The starting design is a nanobody of 116 residues, set against a largely helical face of an NlpC/P60 domain-containing protein from Aminobacterium sp.

Target sequence: MKIPKPNREEIVQRALSLVGAPSSFPRSEKSRDCMDLALFAYDYQMKRPDNNENPFLARSSMVKEFLRESRWKLVEAPLPGDALFFLVSTGWHFGIYVGNDRFVHAGNGAFTTSLLSRWRRYLRGCYSWR

Starting nanobody: QVQLQESGGGLVQAGGSLRLSCVASGRSLSNSPMVWFRQAPGKERKFVAAIRRGIPNYAESVKGRFTISRDNAKNTVHLQMNSLKPEDTAVYYCHSYDFEITKGYWGKGTQVTVSS

Numbering runs sequentially along each chain rather than by an antibody scheme. The binder's CDR3 lies across the target's Leu39 and Phe40, CDR1 and CDR2 meet the stretch from Gln13 to Ala21, and the framework reaches the target's N-terminal end. All structures and binding effects here are model predictions, not experimental findings. Each round alters the baseline, the best design so far.

Does Ile55Val reduce the binder's affinity for the target? No, predicted affinity seems steady, and the baseline stays. Neither side chain makes lasting contact from this CDR2 position, so losing one carbon probably matters little.

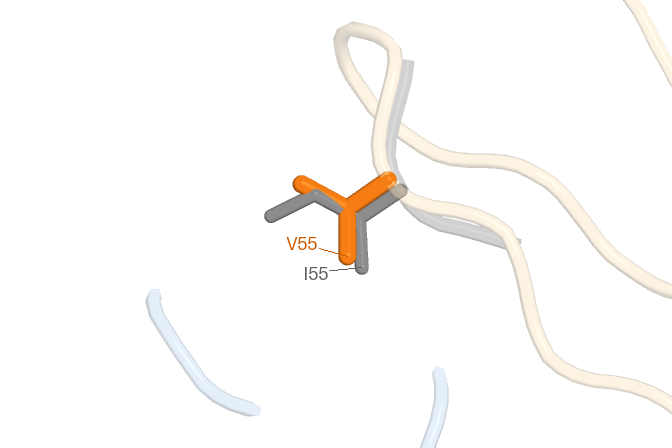
Ile55Val has no target residue near enough to draw; close-ups show old side chains in gray, new ones in orange and target residues in blue. Only one of the repeated predictions is pictured each time, with dashes for its possible hydrogen bonds; the description keeps to bonds found in a majority of the models.

What is the net effect of Thr102Asn? Essentially none is predicted, so Thr102 stays. In CDR3, threonine rests against the target's Leu39 and Arg48 and hydrogen-bonds to the Met46 backbone. Asparagine still touches Leu39 but bonds to Asp36 and Arg48, apparently an even trade.

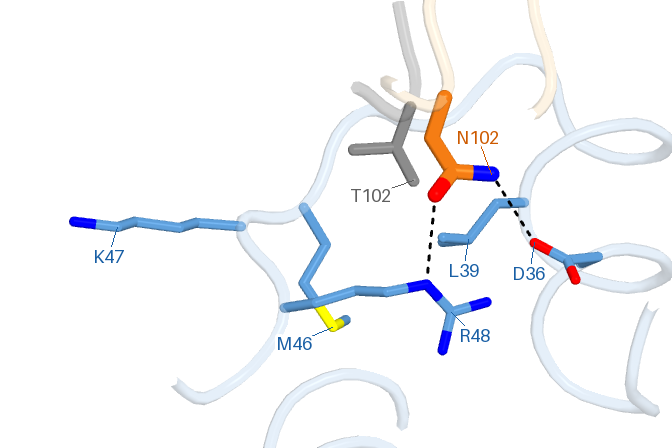
Thr102Asn beside target Asp36, Leu39, Met46 and Arg48.

With Tyr97Glu, does the binder become less sticky? Yes, it is predicted to be less sticky, and the substitution is dropped. This CDR3 tyrosine covers the target's Leu39 and Phe40 and hydrogen-bonds to the Tyr44 backbone. The variant has no reliable placement, but a carboxylate plausibly suits neither that greasy patch nor the target's nearby Asp43.

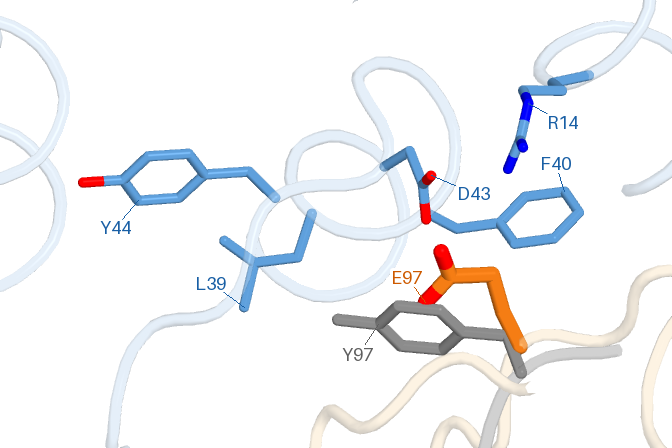
Tyr97Glu, laid onto the earlier pose, near target Leu39, Phe40, Asp43 and Tyr44.

Does Glu100Asn damage the interface? Yes, predicted binding suffers, so Glu100 remains. This CDR3 glutamate forms a salt bridge with the target's Arg32, which a shorter, neutral amide cannot reproduce. That is the likely cost, though the variant's position is uncertain.

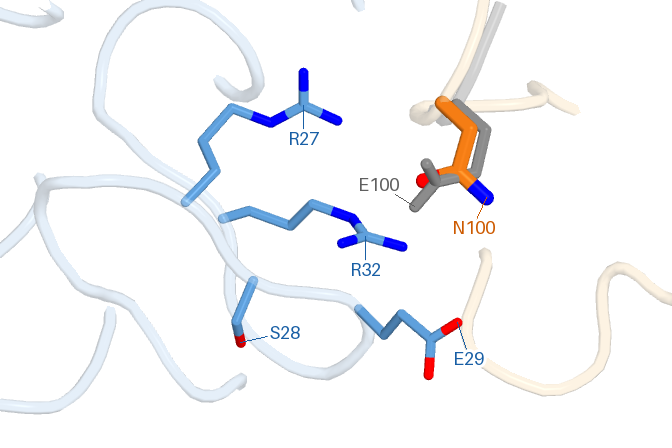
Glu100Asn near target Arg27 and Arg32.

Would the binder hold on more firmly with Arg52Gln and Gly104Leu? No, less firmly in the model, and both are discarded. Arg52 in CDR2 leans on the target's Ala21, while Gly104 in CDR3 grazes Asp43. Glutamine may cover less surface, or leucine may crowd its neighbors, but the variant docks unconvincingly and the two effects cannot be separated.

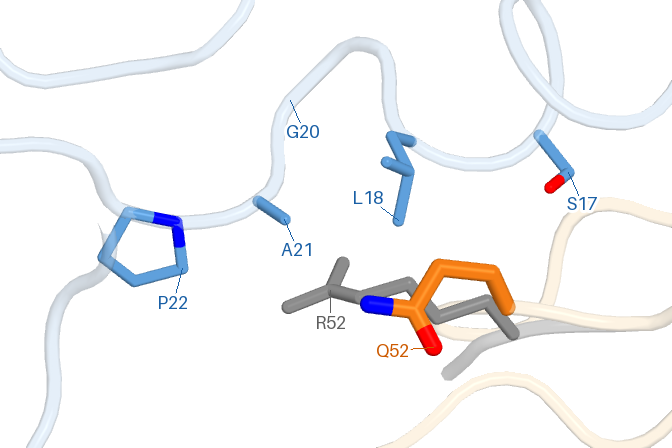
Arg52Gln near target Leu18, Ala21 and Pro22.

Does Ala50Arg reduce affinity? Yes, predicted affinity decreases, and alanine stays. This small CDR2 residue just brushes the target's Ser17. No dependable pose emerges with arginine, perhaps because a long, charged side chain has no room against that helix.

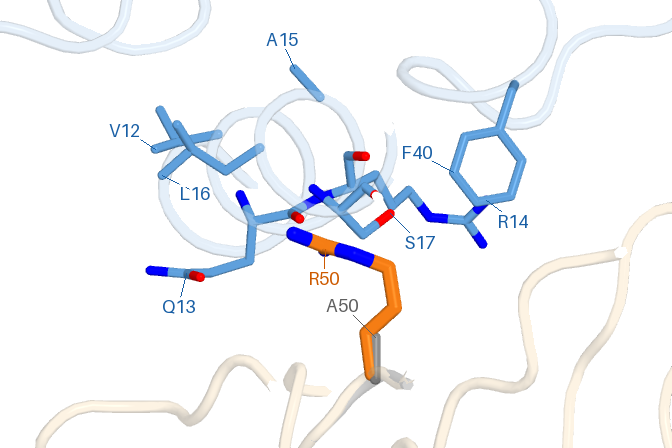
Ala50Arg, laid onto the earlier pose, near target Gln13, Arg14 and Ser17.

What is the net effect of Phe99Ile with Lys103Glu? The model predicts a net loss in binding, and neither is kept. In CDR3, Phe99 nestles among the target's Leu18, Arg32, Asp36 and Phe40, whereas Lys103 hardly reaches Gln45. Losing the ring seems the likelier cause, but with a charge reversal alongside it and no trustworthy pose, that remains a guess.

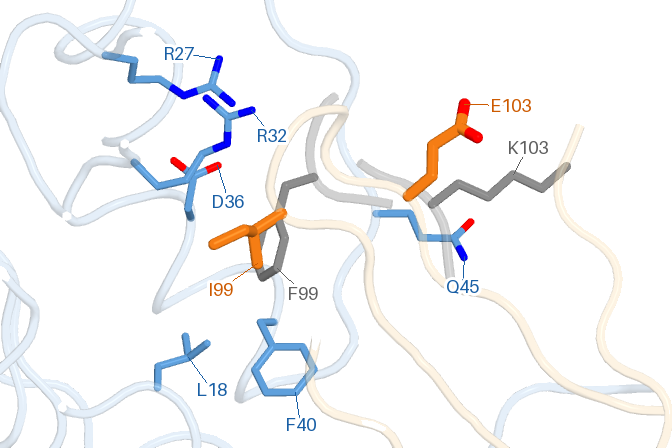
Phe99Ile and Lys103Glu with target Leu18, Arg32, Asp36, Phe40 and Gln45.

With Gly54Ala, does the binder become less sticky? No, it is predicted to be stickier, and this becomes the baseline. Neither residue keeps contact with the target from this CDR2 position. Elsewhere, the binder's Arg45 leaves the target's Pro4 for a salt bridge with Asp43. Alanine may restrain the loop, but local contacts do not explain the gain.

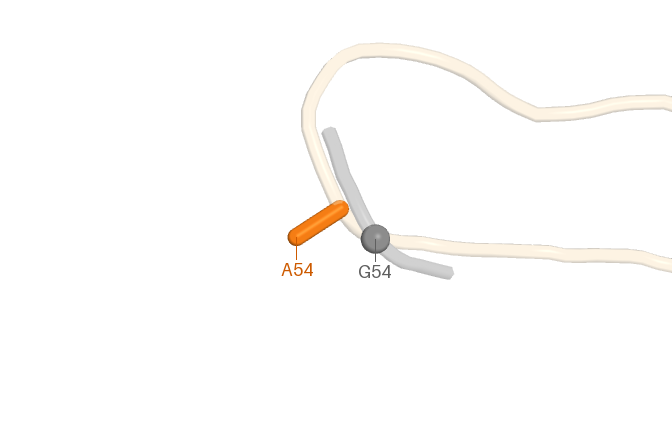
Gly54Ala, with no target residue near enough to draw.

Do Ile55Val and Asn57Thr together damage the interface? No, they are predicted to benefit binding, and both join Ala54 in the baseline. Position 55 still has no lasting contact. Also in CDR2, Thr57 gives up asparagine's hydrogen bonds to the target's Gln13 but stays against Ser17. Around it, the binder's Val35 meets Phe40, Lys46 pairs with Glu9 and Tyr97 reaches Asp43, while Pro33 leaves Ser17 and Leu18 and Arg45 loses its bridge to Asp43. The gain may come from this broader resettling.

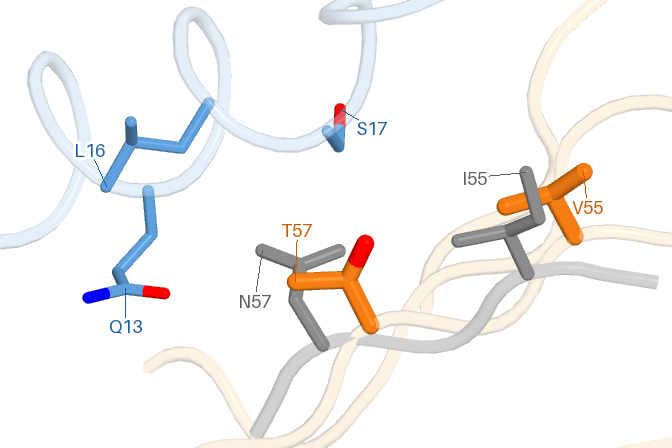
Asn57Thr and Ile55Val, with target Gln13, Leu16 and Ser17.

Would the binder hold on more firmly with Arg52Phe and Tyr97Asp? No, far less firmly in the model, so the baseline stands. Arg52 now lies on the target's Leu18 and Ala21 and bonds to the Val19 backbone, and Tyr97 spans Leu39, Phe40, Asp43 and Tyr44. The variant cannot be placed with confidence. Aspartate at 97 echoes the earlier glutamate and is the natural suspect, leaving Phe52's own effect unknown.

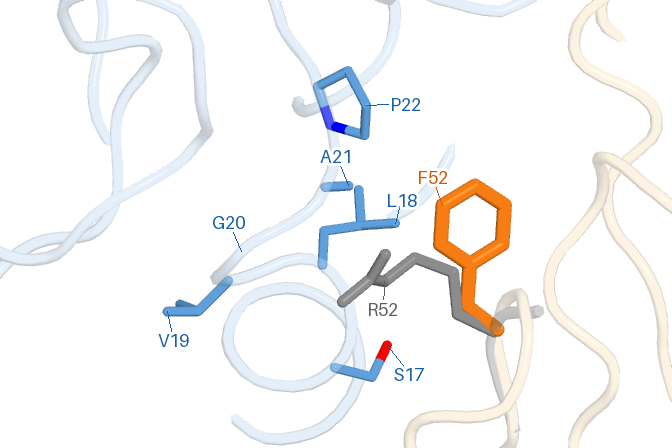
Arg52Phe, laid onto the earlier pose, near target Leu18, Val19 and Ala21.

Does Thr57Asn reduce affinity? Yes, predicted affinity decreases, so threonine stays. Asparagine restores the hydrogen bonds to the target's Gln13, and the earlier Pro33 and Arg45 contacts return, but those gained by the binder's Val35, Lys46 and Tyr97 disappear. Since Val55 is still present, this round ties the earlier gain to Thr57. Extra hydrogen bonds at one position need not improve the overall fit.

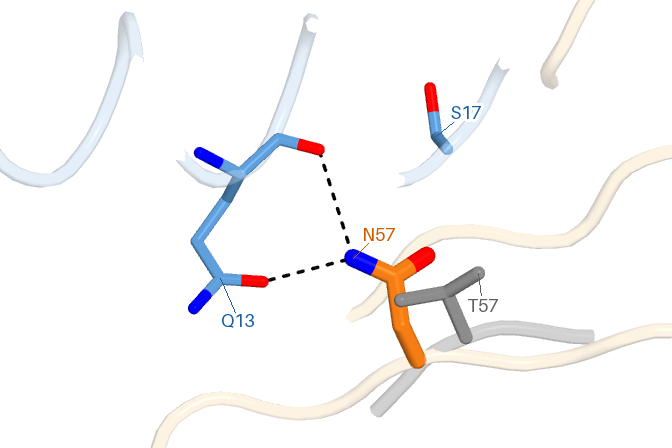
Thr57Asn beside target Gln13 and Ser17.

What is the net effect of Tyr97Leu with Thr102Tyr? A net loss in binding is predicted, and both are dropped. The binder shifts on the target. Leu97 touches Arg14 and Phe40, without tyrosine's reach to Leu39, Asp43 and Tyr44. Tyr102 leaves Leu39, Met46 and Arg48 to hydrogen-bond with Arg27, Arg32 and Asp36. The binder's Pro33 and Val35 both lose Phe40, suggesting poorer coverage of that ring, though either substitution could be responsible.

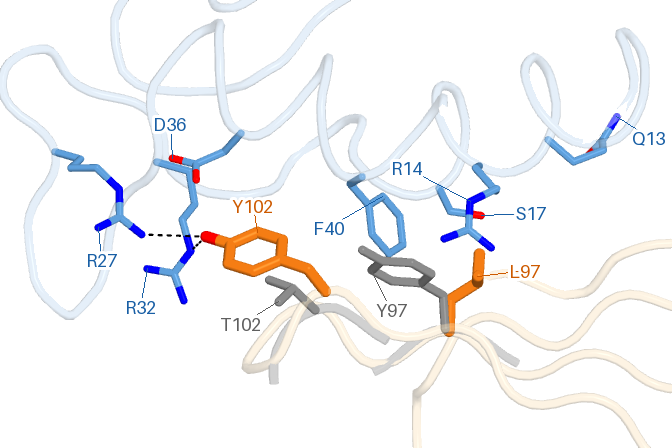
Thr102Tyr and Tyr97Leu, with the old binder laid onto the new pose, near target Arg14, Arg27, Arg32, Asp36 and Phe40.

With Phe99Leu, does the binder become less sticky? Yes, it is predicted to be much less sticky, and Phe99 stays. The ring sits against the target's Arg32, Asp36 and Phe40, while the residue's backbone bonds to Arg27 and Arg48. Leucine yields no credible pose. Hydrophobicity alone seems insufficient here, perhaps because a flat ring fits better between an arginine and another aromatic.

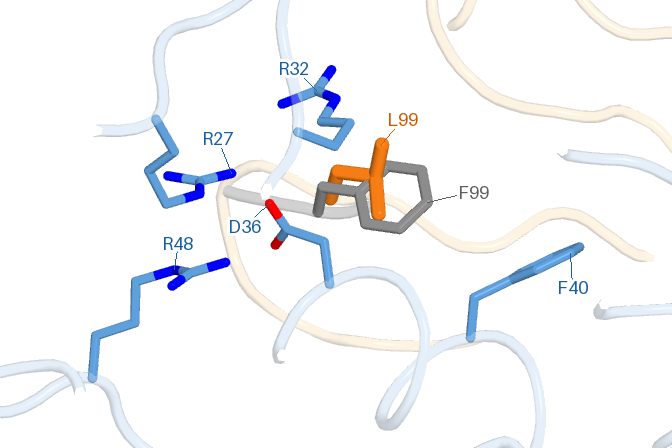
Phe99Leu, laid onto the earlier pose, among target Arg27, Arg32, Asp36, Phe40 and Arg48.

Does Phe99Tyr damage the interface? Yes, predicted binding suffers badly, and the baseline is unchanged. Tyrosine abandons the site formed by the target's Arg32, Asp36 and Phe40 and lies on Leu18 and Ala21 instead. The binder's Val35, Arg52 and Thr57 also lose contacts. The original site apparently cannot accommodate an added hydroxyl, so shape and polarity both seem to matter.

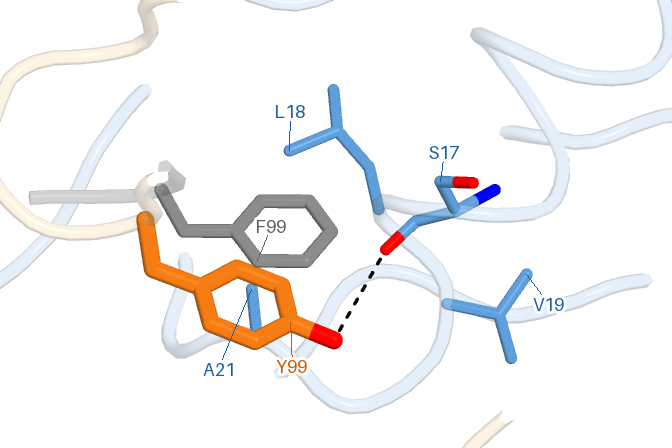
Phe99Tyr, with the old binder laid onto the new pose, near target Leu18 and Ala21.

Would the binder hold on more firmly with Arg52Tyr? Yes, more firmly in the model, and this becomes the baseline. Tyrosine gives up the hydrogen bond to the target's Val19 backbone but stays on Leu18 and Ala21, nonpolar residues that plausibly suit a ring better than a charge. Next door, the binder's Arg53 now rests on the target's Lys30 and bonds to its backbone, which may also help.

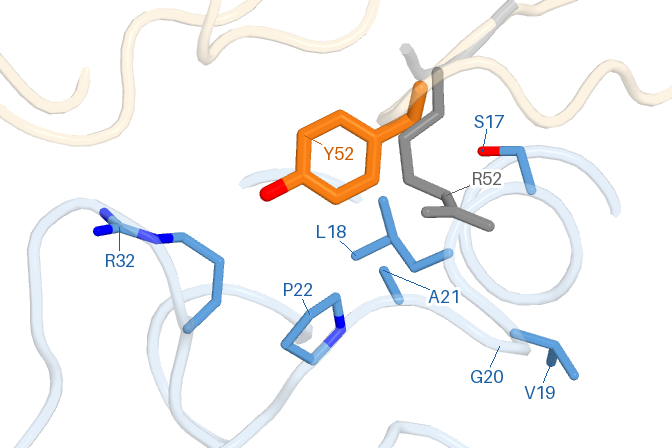
Arg52Tyr beside target Leu18, Val19 and Ala21.

Does Arg53Ser reduce affinity? No, predicted affinity seems steady, and Arg53 is retained. Serine loses this CDR2 arginine's hydrogen bonds to the backbone of the target's Glu29 and Lys30 and touches Ala21 instead. Those bonds therefore look dispensable, making them a less likely source of the previous gain.

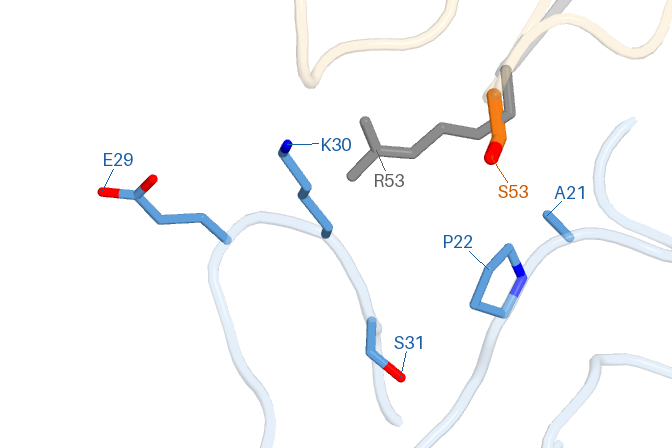
Arg53Ser near target Ala21, Glu29 and Lys30.

What is the net effect of Asn31Thr? Little or none is predicted, so Asn31 stays. This CDR1 asparagine only skims the target's Glu29, and threonine skims Glu29 and Arg32. Such glancing contacts probably contribute little either way.

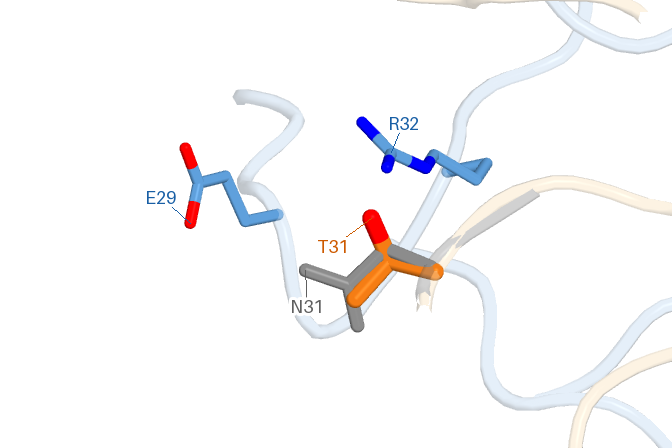
Asn31Thr near target Glu29 and Arg32.

The best design overall carries Arg52Tyr, Gly54Ala, Ile55Val and Asn57Thr, all in CDR2. It is predicted to bind far better than the starting nanobody, with a confidently modelled interface.

Final nanobody: QVQLQESGGGLVQAGGSLRLSCVASGRSLSNSPMVWFRQAPGKERKFVAAIYRAVPTYAESVKGRFTISRDNAKNTVHLQMNSLKPEDTAVYYCHSYDFEITKGYWGKGTQVTVSS

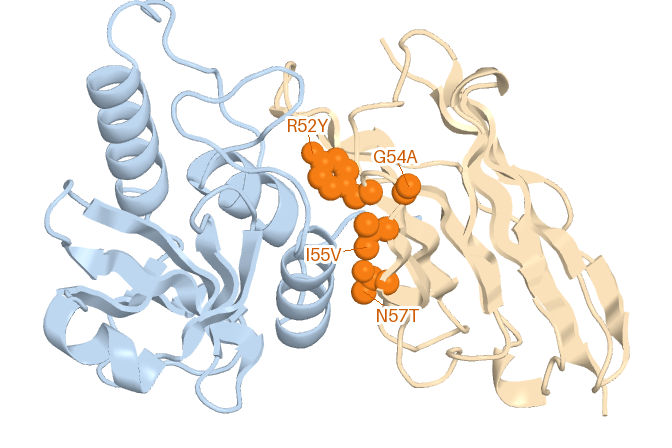
The final complex, with the target in pale blue, the binder in pale orange and the side chains that differ from the start as orange spheres.

Against this target, the predictions favor a CDR3 that keeps Tyr97 over the target's Leu39 and Phe40, Phe99 against Arg32, Asp36 and Phe40, and an acidic Glu100 paired with Arg27 and Arg32. Binder position 102 accepts threonine or asparagine. In CDR2, they favor tyrosine at 52 on the target's Leu18 and Ala21, a compact threonine at 57 against Ser17, and alanine over glycine at 54. Binder positions 31, 53 and 55 tolerate the alternatives tried. The predictions argue against an acid at 97, even close relatives of phenylalanine at 99, a neutral amide at 100 and a bulky, charged residue at 50.